The target is a BolA family transcriptional regulator.

Target sequence: MAQMAMKDTISNKLQEAFTPESLQVVDESHLHEGHAGHRPGGETHFRVYIVSAAFKGKSRVDRHRMINSALAAELSGGVHALAIHAQAPGEG

Starting minibinder sequence: QNPLDIDFANPTDAQYDALYEKFESDPIADQIIVFFSMYLRSGDEVIKKKLRKMFKEFKKYYKKVGAKDQLELVNKIEKVVNQ

Predicted structure:
Amino acid sequence: MAQMAMKDTISNKLQEAFTPESLQVVDESHLHEGHAGHRPGGETHFRVYIVSAAFKGKSRVDRHRMINSALAAELSGGVHALAIHAQAPGEG
Amino acid sequence: QNPLDIDFANPTDAQYDALYEKFESDPIADQIIVFFSMYLRSGDEVIKKKLRKMFKEFKKYYKKVGAKDQLELVNKIEKVVNQ
């Protein structure tokens, strides 16, 4: 059975949770070789750029809580770190 | 104003945001900050366990590389989490 890459799993969950107008998920695992939590084969460190109306009126920390909650299973599994750039439409 | 000079027992969202701004180039610090904020809201023991593992690993790293502000952040958060 084909397994989705972690990048795709993260993307799908964020699409479902936040219906973003733009979303980019970048696997940055190669930048953390030799750091704690890095595993050969990658998929441990991700950067997320997300623009969603769900973030209107939310503080930065609340947006980070929302995203980390949506990805709780992934963060318990193989994802070690998540860099988040979350904006509401028109903030950029 | 020093974002680290706050009462870590109950930071406001504005105080968390100032911490994020100070450490924006360090996603490990951001992750510790968000898990800490989630732990304070919930008391979730799973989050506490993850935080304690992060404290051990990342204090060692930050001390090795001389990241003094990050060490101060972790030490202050750890004090609250561990009572």

Every structure and effect on binding described here comes from computation, not from experiment.

## Trial 1

Q: The binder's Tyr20, in helix 1, rests against target Arg60, Val61 and His64, hydrogen-bonding to the histidine. Its Gln31, in helix 2, hydrogen-bonds to target Asn68 and the Leu82 backbone. What do Tyr20Trp and Gln31Arg do together?

A: The variant is predicted to bind much more weakly than the start, which remains the working design. No reliable complex emerges; either larger side chain may disrupt the fit.

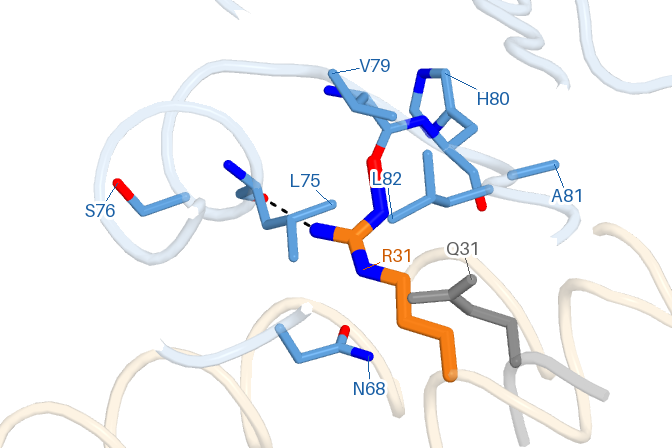
Gln31Arg near target Asn68 and Leu82, with the old side chain gray, the new one orange and target residues blue. These views use one predicted model apiece and draw its polar contacts as dashes; the text follows the consensus of the predictions, so the two can differ.

## Trial 2

Q: Binder Tyr16, in helix 1, lies against target Val61. How does Tyr16Trp fare?

A: Much weaker binding is predicted, and the binder's placement becomes uncertain. The double ring may be too bulky here.

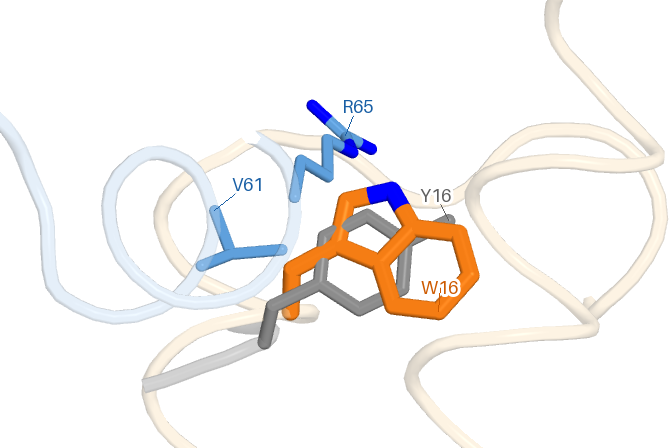
Tyr16Trp beside target Val61 and Arg65.

## Trial 3

Q: Binder Asp17, in helix 1, touches target Arg60 and hydrogen-bonds to the Val61 backbone. In helix 2, binder Asp30 only grazes that arginine. What follows from Asp17Glu with Asp30Val?

A: This variant is predicted to bind more tightly and becomes the working design. Glu17 forms a salt bridge with target Arg60, while Val30 just brushes target His64. Elsewhere, binder Asp13 loses its salt bridge to target Arg65. Glutamate's longer reach plausibly helps, though neither change is tested alone.

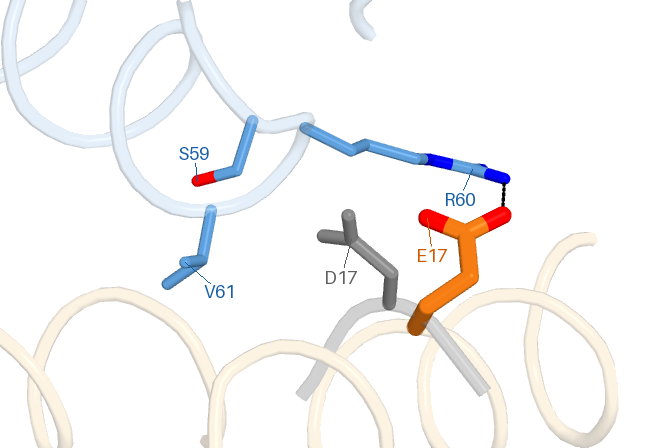
Asp17Glu beside target Ser59, Arg60 and Val61.

## Trial 4

Q: Binder Tyr16 contacts target Val61, and binder Tyr61, in helix 3, leans on target His35 and Ala36. What about Tyr16Glu with Tyr61Gln?

A: The pair is predicted to bind more weakly. Glu16 trades its valine contact for a salt bridge with target Arg65, and Gln61 makes no lasting contact. The charge pair apparently cannot replace the packing of both rings.

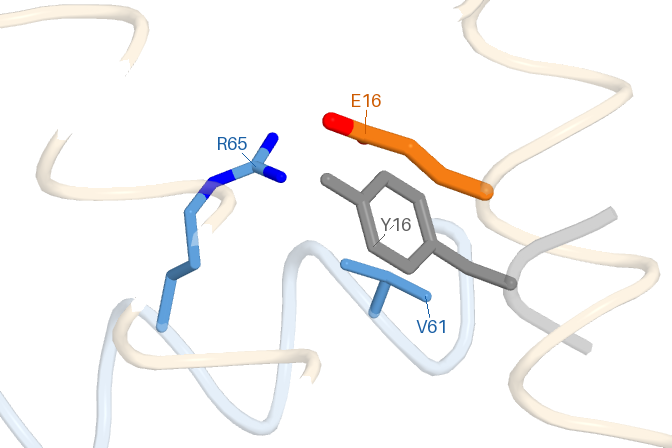
Tyr16Glu beside target Val61 and Arg65.

## Trial 5

Q: Binder Gln31 now touches target Ala81 as well as making its hydrogen bonds. Binder Phe58, in helix 3, covers target Ala36 and Gly37. What happens with Gln31Tyr and Phe58Leu?

A: Predicted binding is far weaker, with no dependable arrangement of the chains. Tyrosine may not reproduce glutamine's hydrogen bonds, or leucine may cover less of the target.

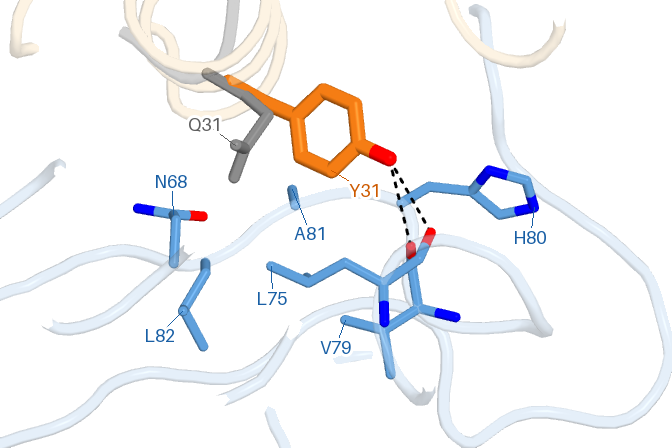
Gln31Tyr among target Asn68, Ala81 and Leu82.

## Trial 6

Q: Binder Met38, in helix 2, nestles against target Arg65 and Asn68. What does Met38Tyr do?

A: The design is predicted to bind much more weakly and cannot be placed with confidence. A rigid ring probably fits this target helix less well than flexible methionine.

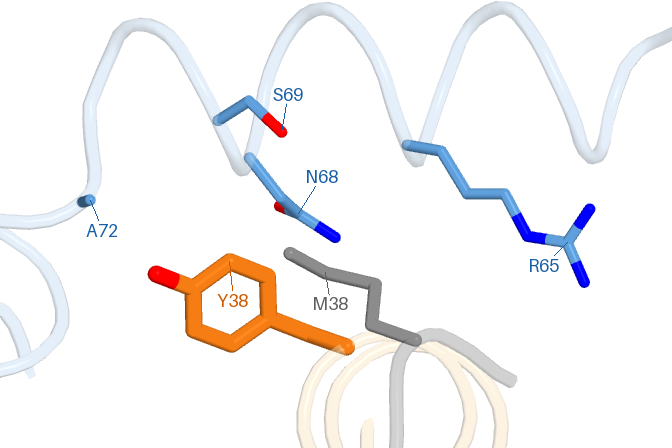
Met38Tyr near target Arg65, Asn68 and Ser69.

## Trial 7

Q: The ring of binder Phe58 meets the target loop at Ala36 and Gly37. What is the effect of Phe58Gly?

A: Binding is predicted to weaken sharply, and no clear docking position remains. Glycine removes the ring's packing and may also loosen the binder's helix 3.

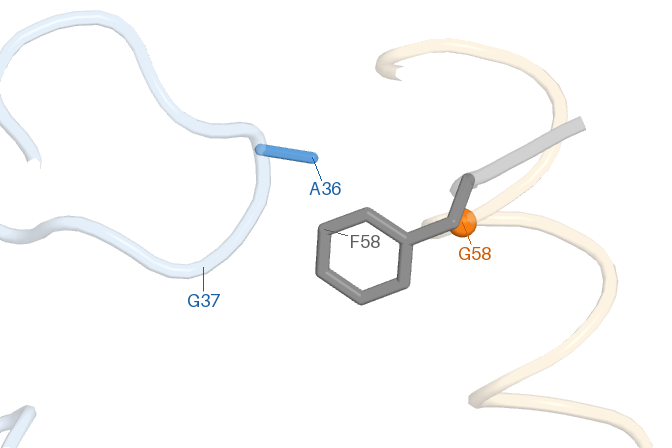
Phe58Gly beside target Ala36 and Gly37.

## Trial 8

Q: Binder Tyr16 sits on target Val61, while neighbouring Glu17 pairs with target Arg60. How do Tyr16Phe and Glu17Asp compare?

A: This version is predicted to bind more weakly. Phe16 keeps the valine contact, but Asp17 exchanges the salt bridge for a hydrogen bond to the target's Val61 backbone. Binder Glu24 pairs with Arg60 instead. Shortening position 17 is a plausible cause, consistent with trial 3, although the missing hydroxyl could contribute.

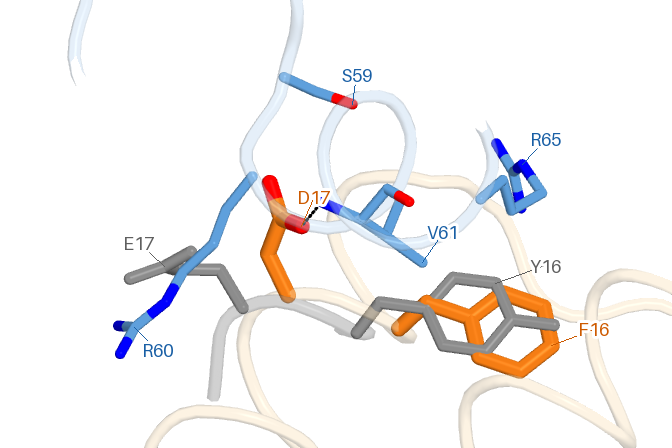
Glu17Asp and Tyr16Phe near target Arg60, Val61 and Arg65.

## Trial 9

Q: Binder Ser37, in helix 2, hydrogen-bonds to target Arg65. What comes of Ser37Glu?

A: The variant is predicted to bind far more weakly. Glu37 does form a salt bridge with that arginine, but binder Asp13 and Tyr16 both lose their packing on target Val61. Accommodating the longer side chain may displace helix 1.

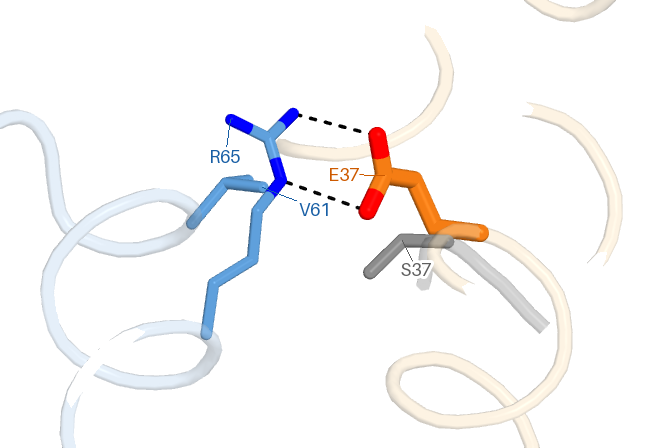
Ser37Glu beside target Val61 and Arg65.

## Trial 10

Q: Binder Tyr61 rests on the target loop at His35 and Ala36. Where does Tyr61Ser lead?

A: It leads to much weaker predicted binding. Ser61 has no persistent partner, and binder Glu57 also loses touch with target Ala36. Despite new polar contacts elsewhere, the ring seems important for holding this loop.

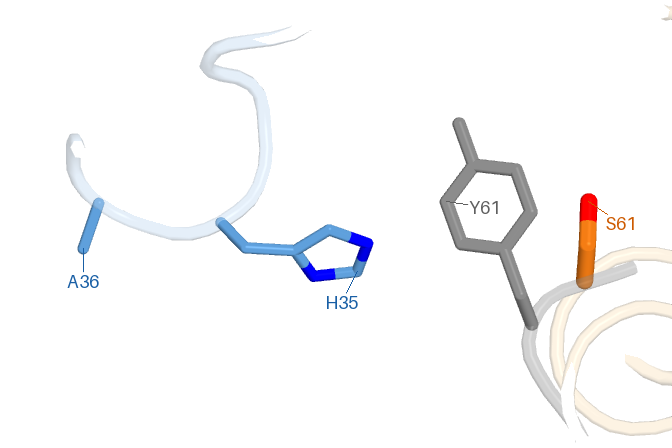
Tyr61Ser beside target His35 and Ala36.

## Trial 11

Q: Binder Met38 lies along target Arg65 and Asn68, while binder Met54, in helix 3, scarcely reaches target His80. What do Met38Phe and Met54Arg bring?

A: The design is predicted to bind much more weakly, without a trustworthy bound structure. A ring at position 38 may again fit poorly, though the added positive charge could also be responsible.

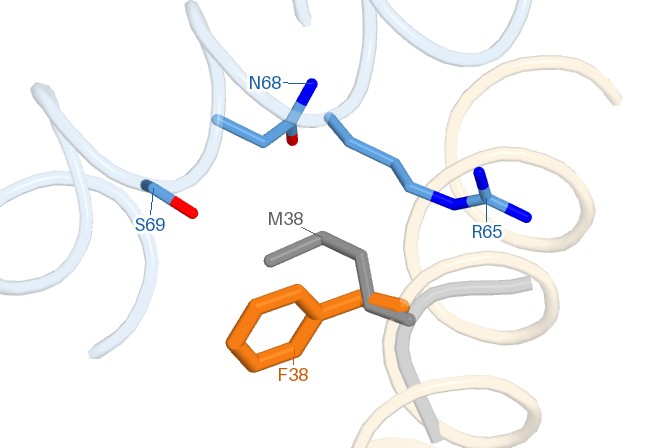
Met38Phe, overlaid on the working design's pose, near target Arg65, Asn68 and Ser69.

## Trial 12

Q: Binder Ile28, in helix 2, presses against target His80. How does Ile28Asp fare?

A: The variant is predicted to bind much more tightly and becomes the working design. Asp28 hydrogen-bonds to target His35 and His45, and binder Tyr61 gains a hydrogen bond to the same His35. Histidines can donate hydrogen bonds to a carboxylate, which likely suits this polar patch better than a hydrocarbon.

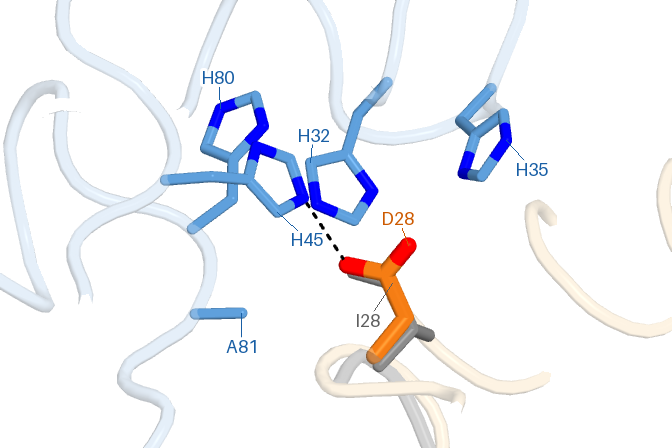
Ile28Asp among target His32, His35, His45 and His80.

## Trial 13

Q: Binder Glu17 makes a salt bridge with target Arg60, which Glu24, in a binder loop, only skims. What happens with Glu17Tyr and Glu24Lys?

A: Far weaker binding is predicted, and the docking is uncertain. Removing both acids and adding a lysine probably makes this region unwelcoming to the arginine.

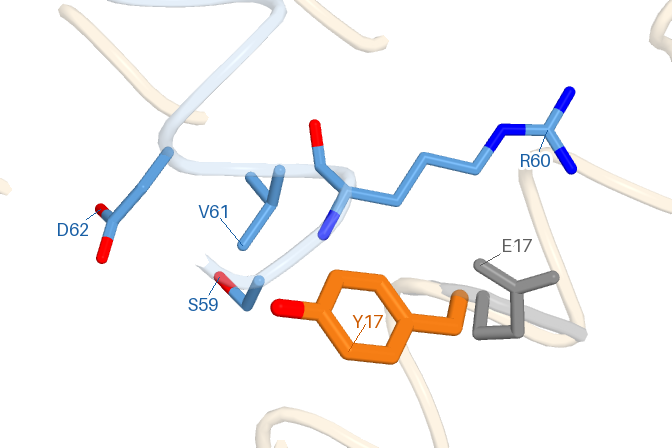
Glu17Tyr, overlaid on the working design's pose, near target Ser59, Arg60 and Val61.

## Trial 14

Q: Binder Pro27, in helix 2, contacts target His32 and Ala83. Binder Lys50, in helix 3, lightly touches target Leu75. What about Pro27Asp with Lys50Tyr?

A: The pair is predicted to bind much more weakly. Asp27 forms a salt bridge with target Arg47 but sits near target Glu28, a like charge. Tyr50 packs against target Leu75 and Ser76 and hydrogen-bonds to the target backbone. Repulsion, lost proline packing or contacts lost by binder Asp13 and Tyr20 may outweigh these gains.

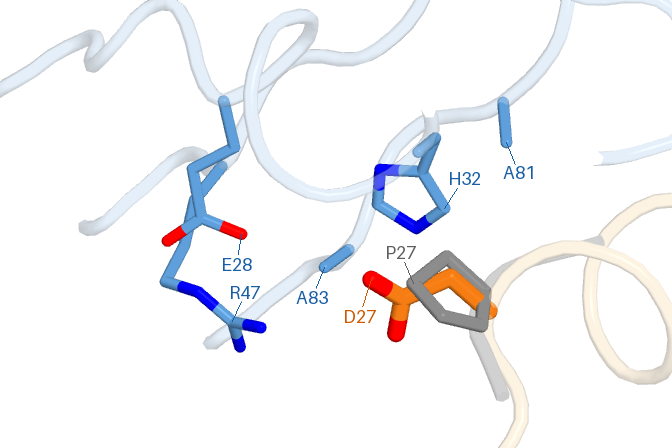
Pro27Asp among target Glu28, His32, Arg47 and Ala83.

## Trial 15

Q: Binder Asp13, in helix 1, hydrogen-bonds to target Ser59, touches Val61 and lies near the like-charged Asp62. Binder Glu24 grazes target Arg60. What follows from Asp13Gly and Glu24Val?

A: Predicted binding falls steeply. Gly13 holds no steady contact, Val24 still only grazes the arginine, and binder Asp28 loses its hydrogen bond to target His45. Glycine may cost both contacts and helix stability, but the two changes cannot be separated.

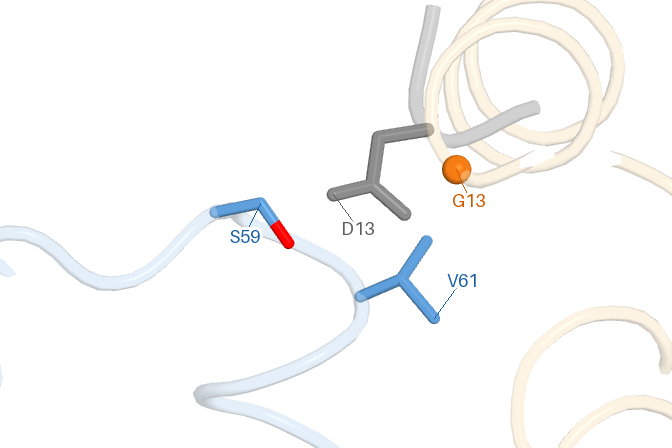
Asp13Gly beside target Ser59 and Val61.

## Trial 16

Q: Binder Glu17 offers target Arg60 both packing and an opposite charge. What does Glu17Trp do?

A: The design is predicted to bind far more weakly, with no well-defined complex. Tryptophan removes the charge and may crowd the site.

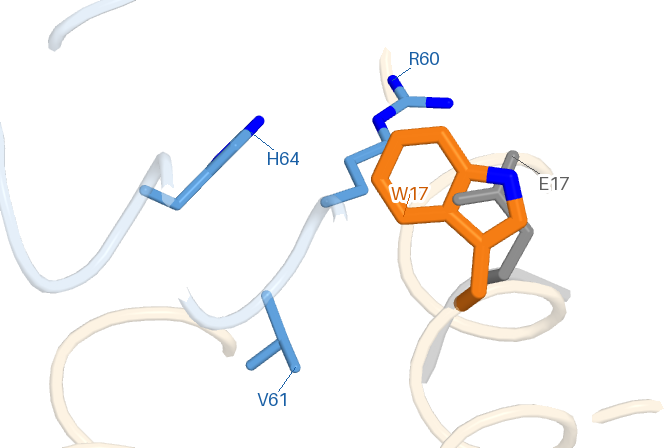
Glu17Trp, overlaid on the working design's pose, near target Arg60, Val61 and His64.

## Trial 17

Q: In the working design, binder Tyr20 packs against target Arg60, Val61 and His64. What is the effect of Tyr20Leu?

A: The variant is predicted to bind more tightly, and the change is kept. Leu20 retains the contacts with target Arg60 and Val61 but leaves His64. Binder Glu17 swaps its salt bridge for a hydrogen bond to the target's Arg60 backbone. A smaller hydrophobic side chain may let the helices settle together more comfortably.

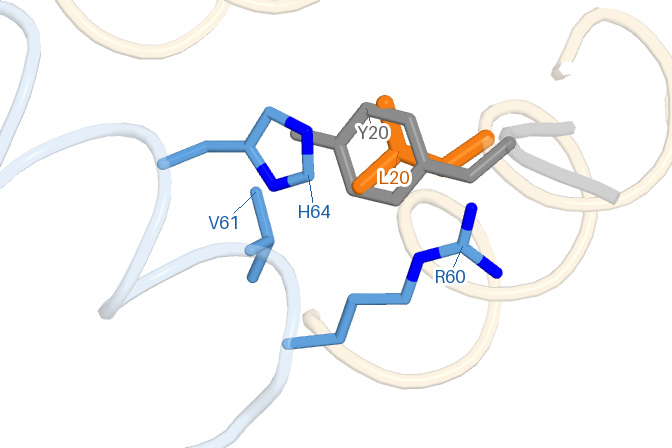
Tyr20Leu beside target Arg60, Val61 and His64.

## What the target wants

The best design carries Asp17Glu, Tyr20Leu, Ile28Asp and Asp30Val, and is predicted to bind much more tightly than the start.

Final sequence: QNPLDIDFANPTDAQYEALLEKFESDPDAVQIIVFFSMYLRSGDEVIKKKLRKMFKEFKKYYKKVGAKDQLELVNKIEKVVNQ

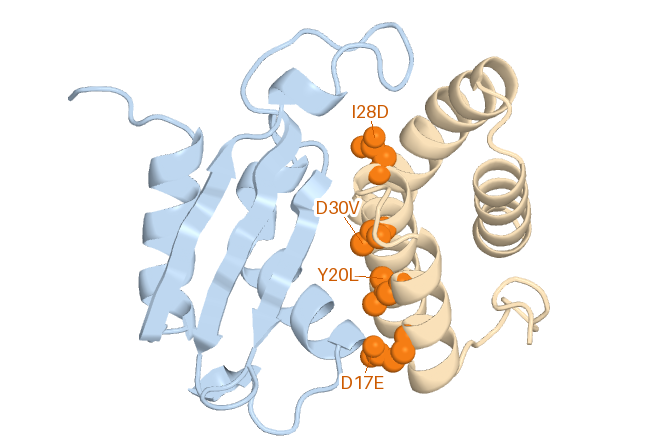
The final complex, with the target pale blue, the binder pale orange and side chains that differ from the start as orange spheres.

The predictions most clearly favor aspartate at binder position 28, facing target His35 and His45. Around target Arg60 and Val61, they favor a binder with tyrosine at 16, leucine at 20 and probably glutamate at 17. Along target Arg65 and Asn68, they prefer the binder's small Ser37 and flexible Met38, while its aromatic Phe58 and Tyr61 cover the target loop around Ala36. Binder Asp13, Glu24, Pro27 and Gln31 also look worth keeping, though each is changed only alongside another residue.

The predictions disfavor tryptophan at binder positions 16 and 17, rings at 38, and stripping the rings from 58 or 61. They also caution against adding a salt bridge at the expense of existing packing, especially on target Val61.